Scientist: A leucine on a loop of RibT, from Fructilactobacillus florum, lies against two helices of a 64-residue minibinder.

The target sequence is: MLYKYQDDNKRIAMGILSLAKVRDRADYLEQELHWYNDSKQRNLYLWRDQFNNWAGVIGTESFSSCLVVRRITLTPDVNTVFNIFNVLDDLKQLYPDIPLQGTLATQNYLNTWEQNNERKNA

The starting binder is: MPSKEDEREIIKINIEDFLEELKEDGDELTEEKYLELANEIDKTYGYDVDFDFIASVYEKYKLR

Predicted starting complex, target first:
């Protein structure tokens, strides 16, 4: 389940990003958090897994024709294709009328997720 | 599919992300890394990669 990031959740977000070894330096992680806040097109979410643990940081950027999924960071214990698909399902529920698009880092997950949805519906 | 305008923004995002990683690692943009980036964008999205556009993003990024 996705929750919009708030500055009072900064320690949780920093903890998840640090545990996933996203970057080597804490100041770069803090710069990224501020960068999401600098634009209304960019959104940051905290993600809770099925056991209600804080386990993910999800970053997006909205454009006129798509939503770009810039970051999917899950803690190592839940970093599975199944949970990545749950994150994408949760994002699609938040943005039901706009296509999801990825970066070089996330597009392959989106492609696999879309293929899986096509099998379910076939 | 994204509009052509949004495709350019997606390409720009990927170029800027790559340049930021180079900066954090203390690395420079070489011709080899430039071609790798262009190839990955084409392979991942199937977008035509405009070399002049990548160069223009890099020039603006250097001014930051």
């Amino acid at each position: 389940m996705l929750y919009k990031y708030q500055d009072d959740n900064k320690r949780i977000a920093m903890g998840i990003l640090s545990l996933a070894k996203v970057r080597d330096r804490a100041d770069y992680l803090e710069q990224e958090l501020h960068w999401y806040n600098d634009s209304k097109q960019r959104n940051l979410y905290l993600w809770r897994d099925q056991f209600n643990n804080w386990a993910g940081v999800i970053g997006t950027e909205s454009f006129s024709s798509c939503l770009v999924v810039r970051r999917i960071t899950l803690t190592p214990d839940v970093n599975t294709v199944f949970n990545i698909f749950n994150v994408l399902d949760d994002l699609k529920q938040l943005y039901p009328d706009i296509p999801l698009q990825g970066t070089l880092a996330t597009q392959n997950y989106l492609n696999t997720w879309e293929q899986n949805n096509e099998r379910k519906n076939a | 599919m994204p509009s052509k305008e949004d495709e350019r923004e997606i390409i720009k995002i990927n170029i800027e992300d790559f340049l930021e990683e180079l900066k954090e690692d203390g690395d420079e943009l070489t011709e080899e890394k430039y071609l790798e980036l262009a190839n990955e964008i084409d392979k991942t999205y199937g977008y035509d990669v405009d070399f002049d556009f990548i160069a223009s993003v890099y020039e603006k990024y250097k001014l930051r």

What surrounds that leucine?

Colleague: Every structure and binding effect here is predicted by computation, and none is measured. The leucine is the target's Leu104, met by the binder's Asn14 in helix 1 and Glu40, Ile41, Thr44 and Tyr45 in helix 2. Helix 1 also runs from the target's Ser64 and Ser65, past Phe63 and Arg70, to Arg23 and Tyr28.

Scientist: The first trial is Glu24Ile/Ile41Phe. In the binder, Glu24 forms a salt bridge with target Arg23 and touches Tyr28, while Ile41 rests on target Leu104. What happens?

Colleague: Predicted affinity is higher, and this becomes the incumbent. Ile24 stays against target Tyr28, and binder Glu21 takes over the salt bridge. Phe41 and now Tyr45 lie against target Leu104, and binder Asp6 adds a hydrogen bond to the target's Ser64 backbone. Better burial of the leucine may help, but neither substitution is isolated.

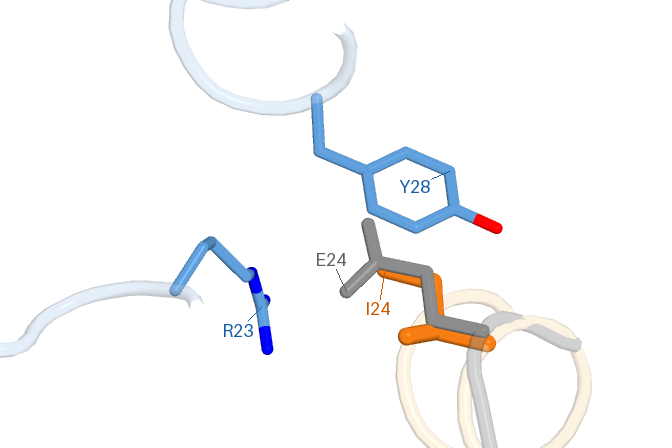
Glu24Ile is shown with the old side chain gray, the new one orange, and target Arg23 and Tyr28 blue. In every panel, a dashed line is a polar contact in that particular model; some don't hold up in repeat predictions, and the text doesn't count them.

Scientist: And Pro2Val, where the binder's opening loop touches target Cys66 and Gln101?

Colleague: Predicted affinity is about the same, so the incumbent stays. Valine keeps both contacts, suggesting that either small nonpolar side chain serves.

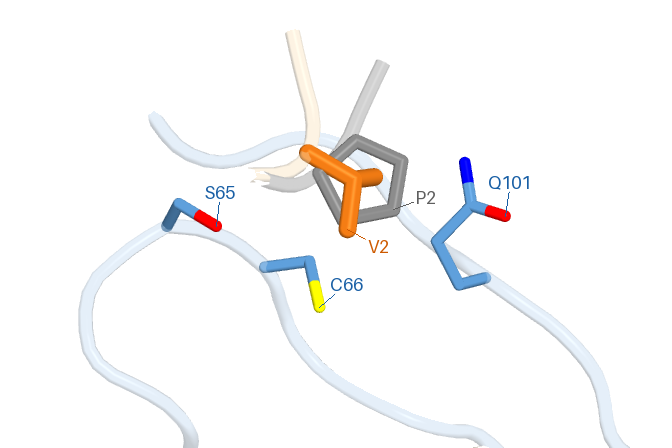
Pro2Val is shown with target Ser65, Cys66 and Gln101.

Scientist: What about Ile24Val/Leu37Phe? Ile24 touches target Tyr28, and Leu37 in helix 2 only grazes target Leu104.

Colleague: It comes out far behind in the prediction. Val24 touches target Arg23 and Tyr28, and Phe37 reaches Leu104, but binder Asn14 loses its packing against that leucine. The added ring may crowd the site.

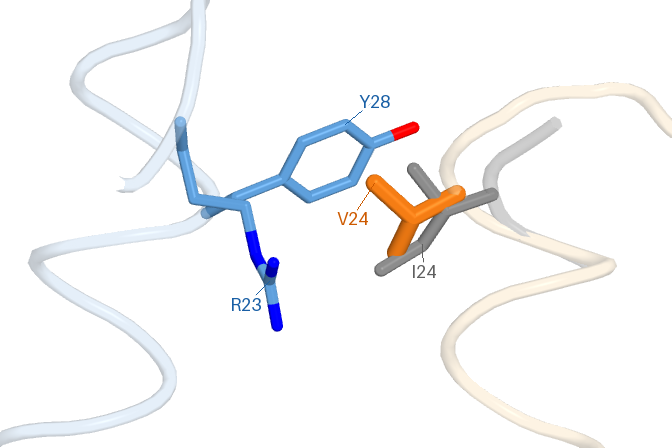
Ile24Val is shown with target Arg23 and Tyr28.

Scientist: Glu36Gln/Lys43Glu changes two helix 2 residues with no lasting target contact. How does it fare?

Colleague: The prediction is essentially level. Neither new residue engages the target, which probably explains the tolerance.

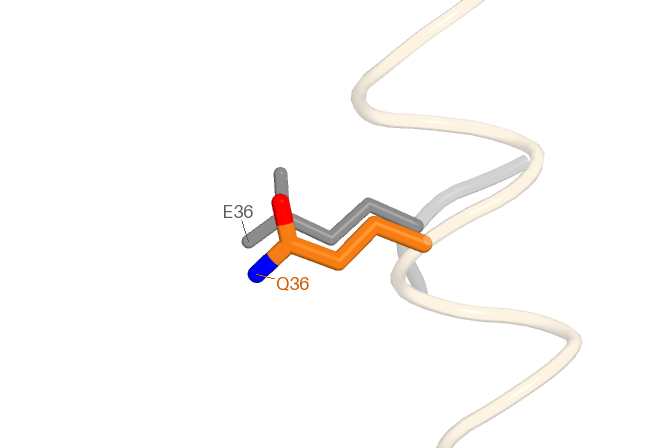
Glu36Gln is shown with no target residue close enough to draw.

Scientist: In Ile13Val/Glu40Met, the isoleucine starts against target Phe63 and Arg70, and the glutamate against Leu104. What follows?

Colleague: Predicted affinity hardly moves, and neither substitution is kept. Val13 retains target Arg70 but loses Phe63, while Met40 touches Leu104. A loss and a gain might cancel, or both might be neutral.

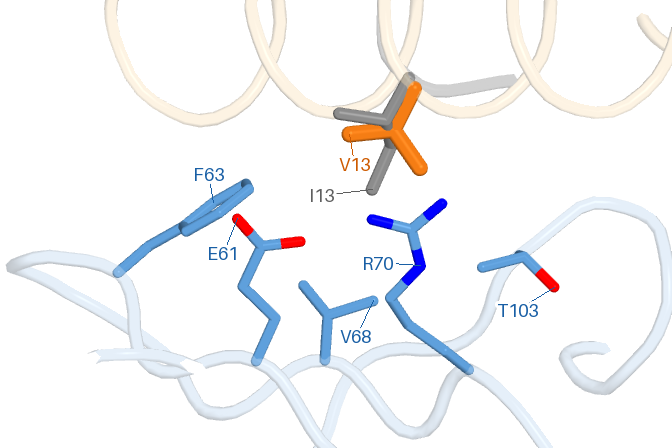
Ile13Val is shown with target Glu61, Phe63, Val68, Arg70 and Thr103.

Scientist: And Ile13Trp/Thr44Ile? That changes the same isoleucine and a threonine touching target Leu104 and Gln107.

Colleague: It is a far poorer predicted binder, with no reliable placement on the target. Tryptophan may be too bulky against the target's strands, though Ile44 could also be responsible.

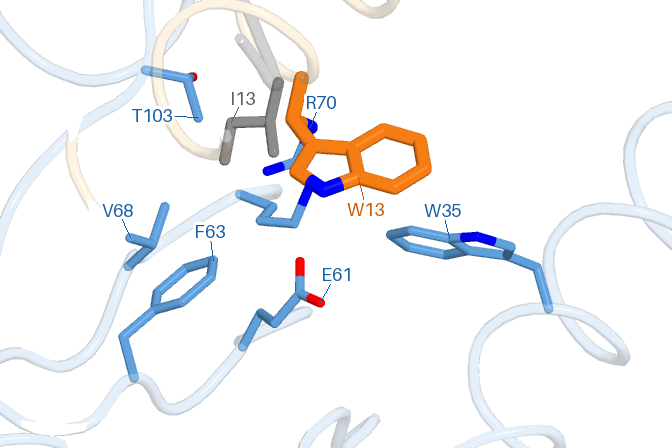
Ile13Trp is shown with nearby target residues including Phe63, Val68 and Arg70.

Scientist: Tyr58Phe removes a hydroxyl from a helix 3 residue that makes no regular contact with RibT. What does that do?

Colleague: Predicted affinity is far lower. The binder shifts, bringing Ile13 onto target Thr103 and Asp17 onto target Leu104. The salt bridges to target Arg70 and Arg23 disappear, as does Ile24's contact with target Tyr28. The hydroxyl may support the binder's own fold, though the contacts don't establish that.

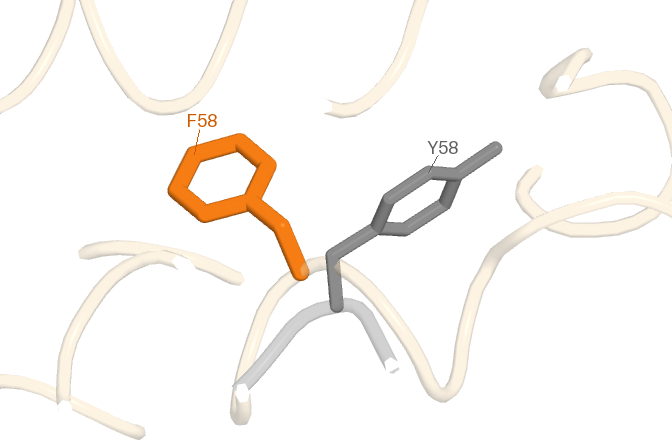
Tyr58Phe is shown with no target residue in drawing range.

Scientist: What of Ile24Trp/Tyr45Gln? Ile24 touches target Tyr28. Tyr45 hydrogen-bonds to the target backbone at Gly102 and Leu104, and lies against Thr103, Leu104 and Gln107.

Colleague: This falls far behind in the prediction. Trp24 touches target Arg23, Arg25 and Tyr28. Gln45 keeps the bond to target Gly102 and adds one to Gln107, but loses the one to Leu104. Binder Tyr47 also bonds to target Gln101. Plausibly, new polar contacts cannot replace a ring fitted to that loop, although the tryptophan may cost something too.

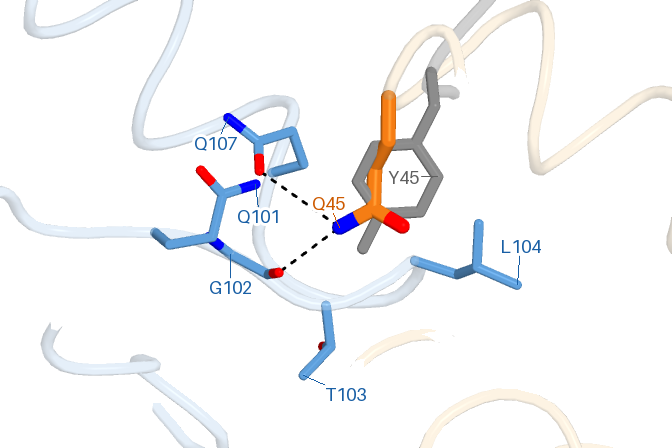
Tyr45Gln is shown with target Gln101, Gly102, Thr103, Leu104 and Gln107.

Scientist: How about Glu9Lys/Leu37Glu, where Glu9 leans on target Phe63 and Leu37 brushes target Leu104?

Colleague: That is a poorer predicted binder. Both new residues touch those same partners, and added contacts include a backbone hydrogen bond from binder Thr44 to target Asn111. A charge beside the nonpolar leucine may outweigh the additions.

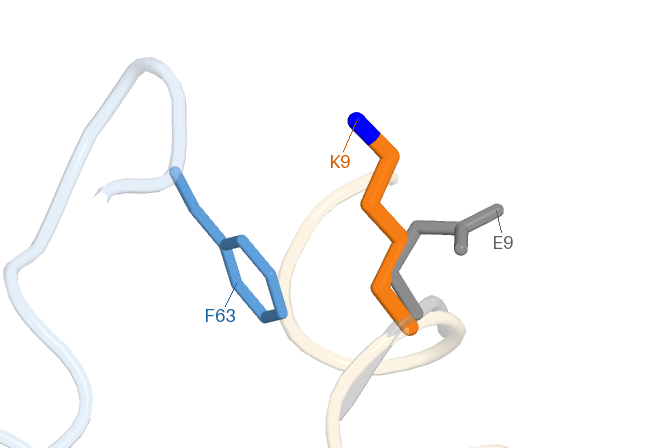
Glu9Lys is shown with target Phe63.

Scientist: And Ala38Arg, at a helix 2 position without a persistent target contact?

Colleague: It comes out ahead in the prediction and becomes the incumbent. Arg38 has no stable partner on the target either, so the contacts don't explain the gain. It might steady the acidic binder through its positive charge.

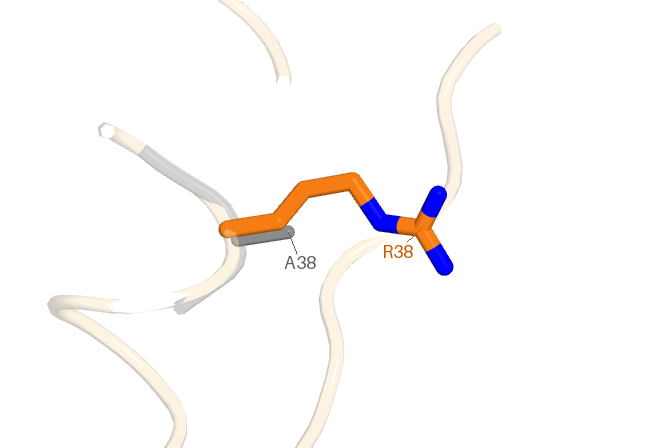
Ala38Arg is shown with no target residue near enough to include.

Scientist: Asp17Asn/Phe41Leu changes the helix 1 aspartate paired with target Arg70 and the ring on target Leu104. What is the result?

Colleague: Predicted affinity is much lower. Asn17 makes a hydrogen bond in place of the salt bridge, and Leu41 still touches target Leu104. Lost charge pairing, a smaller nonpolar surface, or both could account for it.

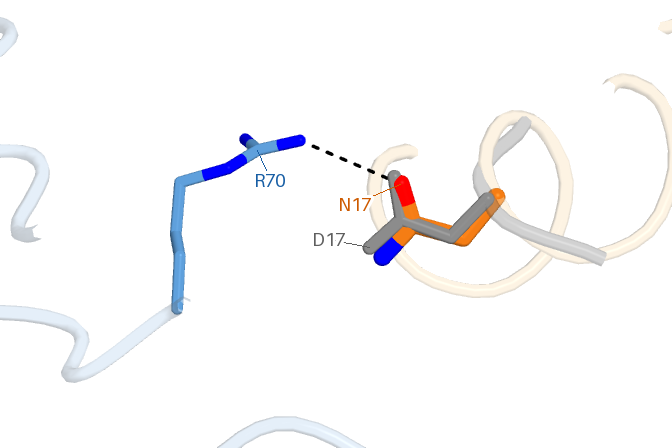
Asp17Asn is shown with target Arg70.

Scientist: What about Met1Ser/Glu40Met? The binder's first residue has no settled contact, and Glu40 rests on target Leu104.

Colleague: This is a better predicted binder, and both substitutions carry forward. Ser1 stays free, while Met40 offers the leucine a more hydrophobic neighbor. That seems favorable, but Met40 gave no net gain alongside Val13, so the credit remains uncertain.

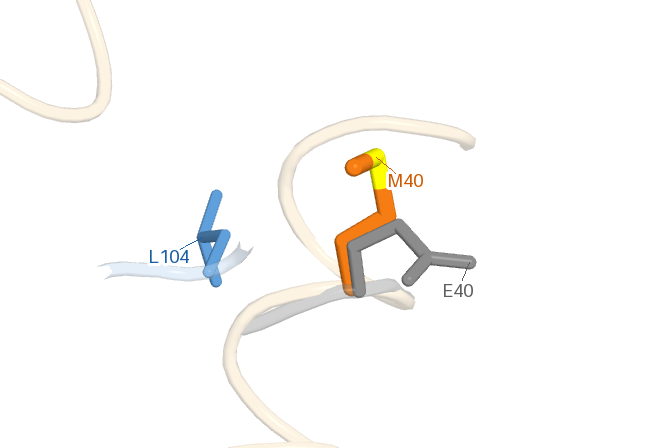
Glu40Met is shown with target Leu104.

Scientist: And Asp6Tyr/Ile13Lys? Asp6, in helix 1, touches target Phe63 and hydrogen-bonds to the side chains and backbones of Ser64 and Ser65. Ile13 now touches only target Arg70.

Colleague: The prediction puts it far behind, and no dependable bound arrangement emerges. Tyrosine probably cannot reproduce the serine bonds, and lysine may repel the arginine.

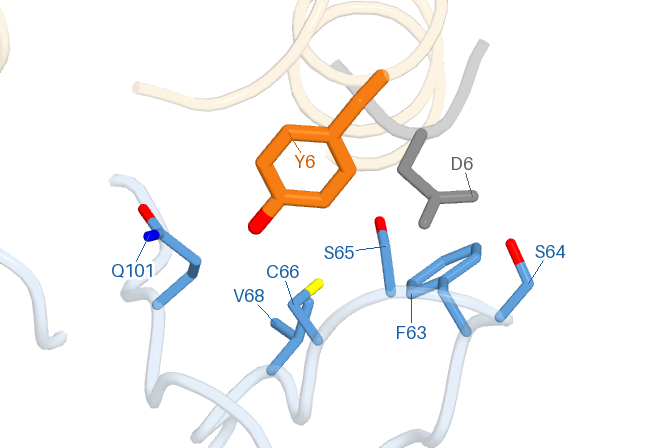
Asp6Tyr is shown with nearby target residues including Phe63, Ser64 and Ser65.

Scientist: How does Pro2Val fare on this incumbent, with the proline still against target Cys66 and Gln101?

Colleague: Predicted affinity is about unchanged, and proline stays. Valine again makes the same contacts, so the proline ring seems dispensable.

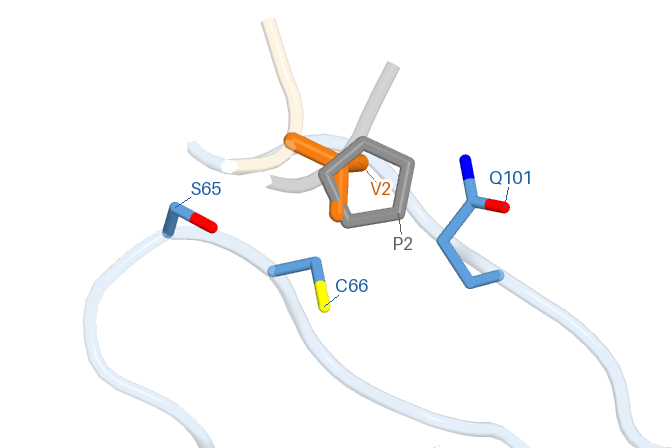
Pro2Val is shown beside target Ser65, Cys66 and Gln101.

Scientist: Phe41Leu/Asp42Leu replaces the ring on target Leu104 and a neighbor with no consistent target contact. What happens?

Colleague: It is a much poorer predicted binder. Leu41 still touches target Leu104 and Leu42 finds no partner, but binder Tyr45 loses its packing against the target leucine. Both trials containing Leu41 fare badly, which suggests the ring matters, though neither isolates it.

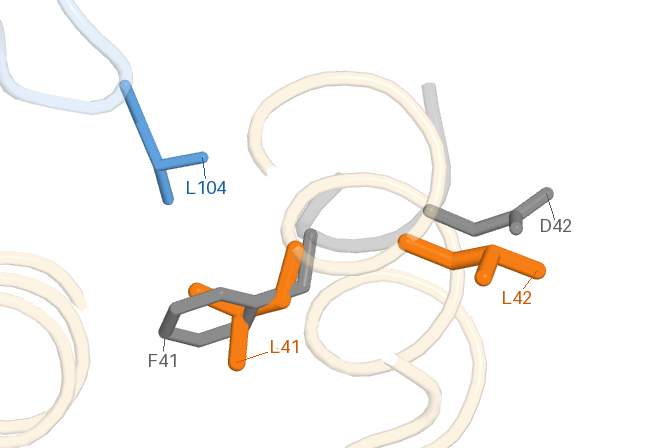
Phe41Leu/Asp42Leu is shown with target Leu104.

Scientist: And Asp6Glu, lengthening the side chain that bonds to target Ser64 and Ser65?

Colleague: Predicted affinity is far lower. Glu6 still touches target Phe63 and bonds to Ser65, but no longer to Ser64, and binder Ser3 loses its backbone bond to target Ser65. The charge is unchanged, so this loop apparently needs aspartate's shorter reach.

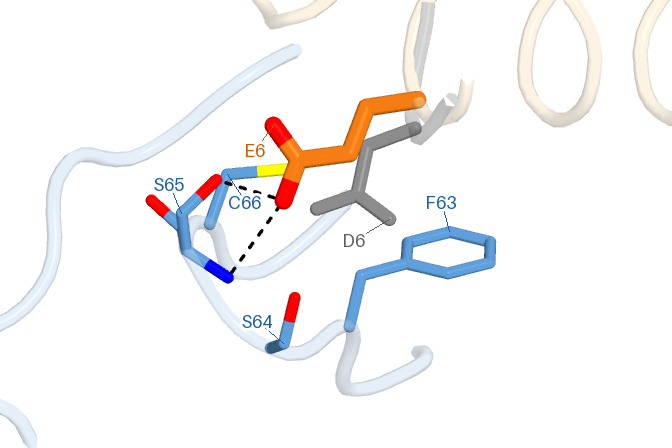
Asp6Glu is shown with target Phe63, Ser64, Ser65 and Cys66.

Scientist: What of Ser3Val/Tyr45Lys? Ser3's backbone bonds to target Ser65, and Tyr45 bonds to the target's Gly102 and Leu104 backbone.

Colleague: It lands far behind in the prediction, without a trustworthy docked structure. Losing the tyrosine is a plausible cause, since valine could in principle keep a backbone bond, but the two effects aren't separated.

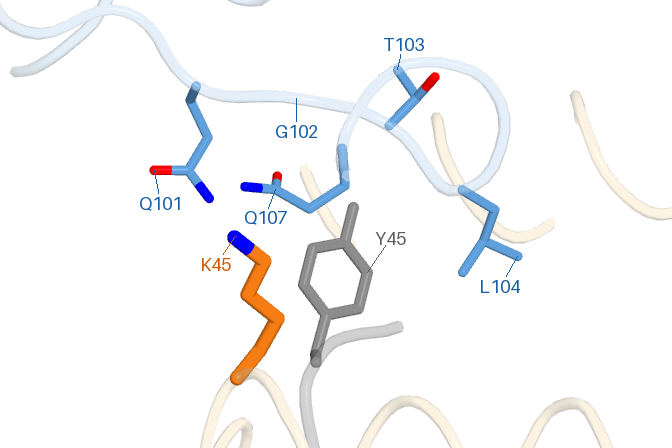
Tyr45Lys is shown with target Gln101, Gly102, Thr103, Leu104 and Gln107.

Scientist: And Pro2Val/Glu7Lys? The proline touches target Cys66 and Gln101, while Glu7 in helix 1 has no regular target partner.

Colleague: It roughly ties with the incumbent in the prediction and isn't kept. Val2 retains both contacts and Lys7 stays unengaged. Binder Ser3 adds a bond to target Ser65, and Ile10 reaches target Phe63, apparently to little effect.

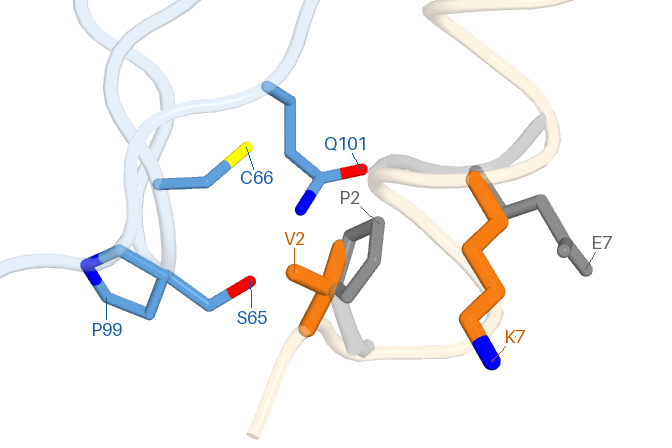
Pro2Val/Glu7Lys is shown with target Ser65, Cys66, Pro99 and Gln101.

Scientist: Which design is best overall?

Colleague: The one carrying Met1Ser/Glu24Ile/Ala38Arg/Glu40Met/Ile41Phe. Its predicted affinity is far higher than the starting design's, and its interface is modelled with confidence.

Its sequence is: SPSKEDEREIIKINIEDFLEELKIDGDELTEEKYLELRNMFDKTYGYDVDFDFIASVYEKYKLR

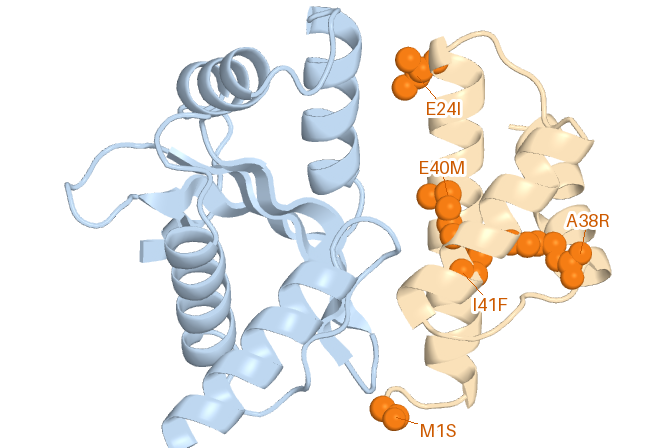
The whole complex is shown with the target pale blue, the binder pale orange, and side chains that differ from the start as orange spheres.

Scientist: So what does this target want from a binder?

Colleague: The predictions favor a nonpolar surround for target Leu104, built from binder Met40, Phe41, Thr44 and Tyr45, with Asn14 and Tyr45 bonding to that loop's backbone. Along helix 1, they favor aspartate at position 6 for the target's serine loop, and acids at 17 and 21 for target Arg70 and Arg23. Medium-sized nonpolar side chains fill positions 10, 13 and 24. Away from the interface, binder Arg38 and Tyr58 are preferred.

They argue against lengthening binder Asp6 or removing Tyr58's hydroxyl. Less certainly, because those substitutions come in pairs, they also disfavor bulk or positive charge at 13, neutralizing 17, a ring or an acid at 37, and giving up the aromatic side chains at 41 and 45.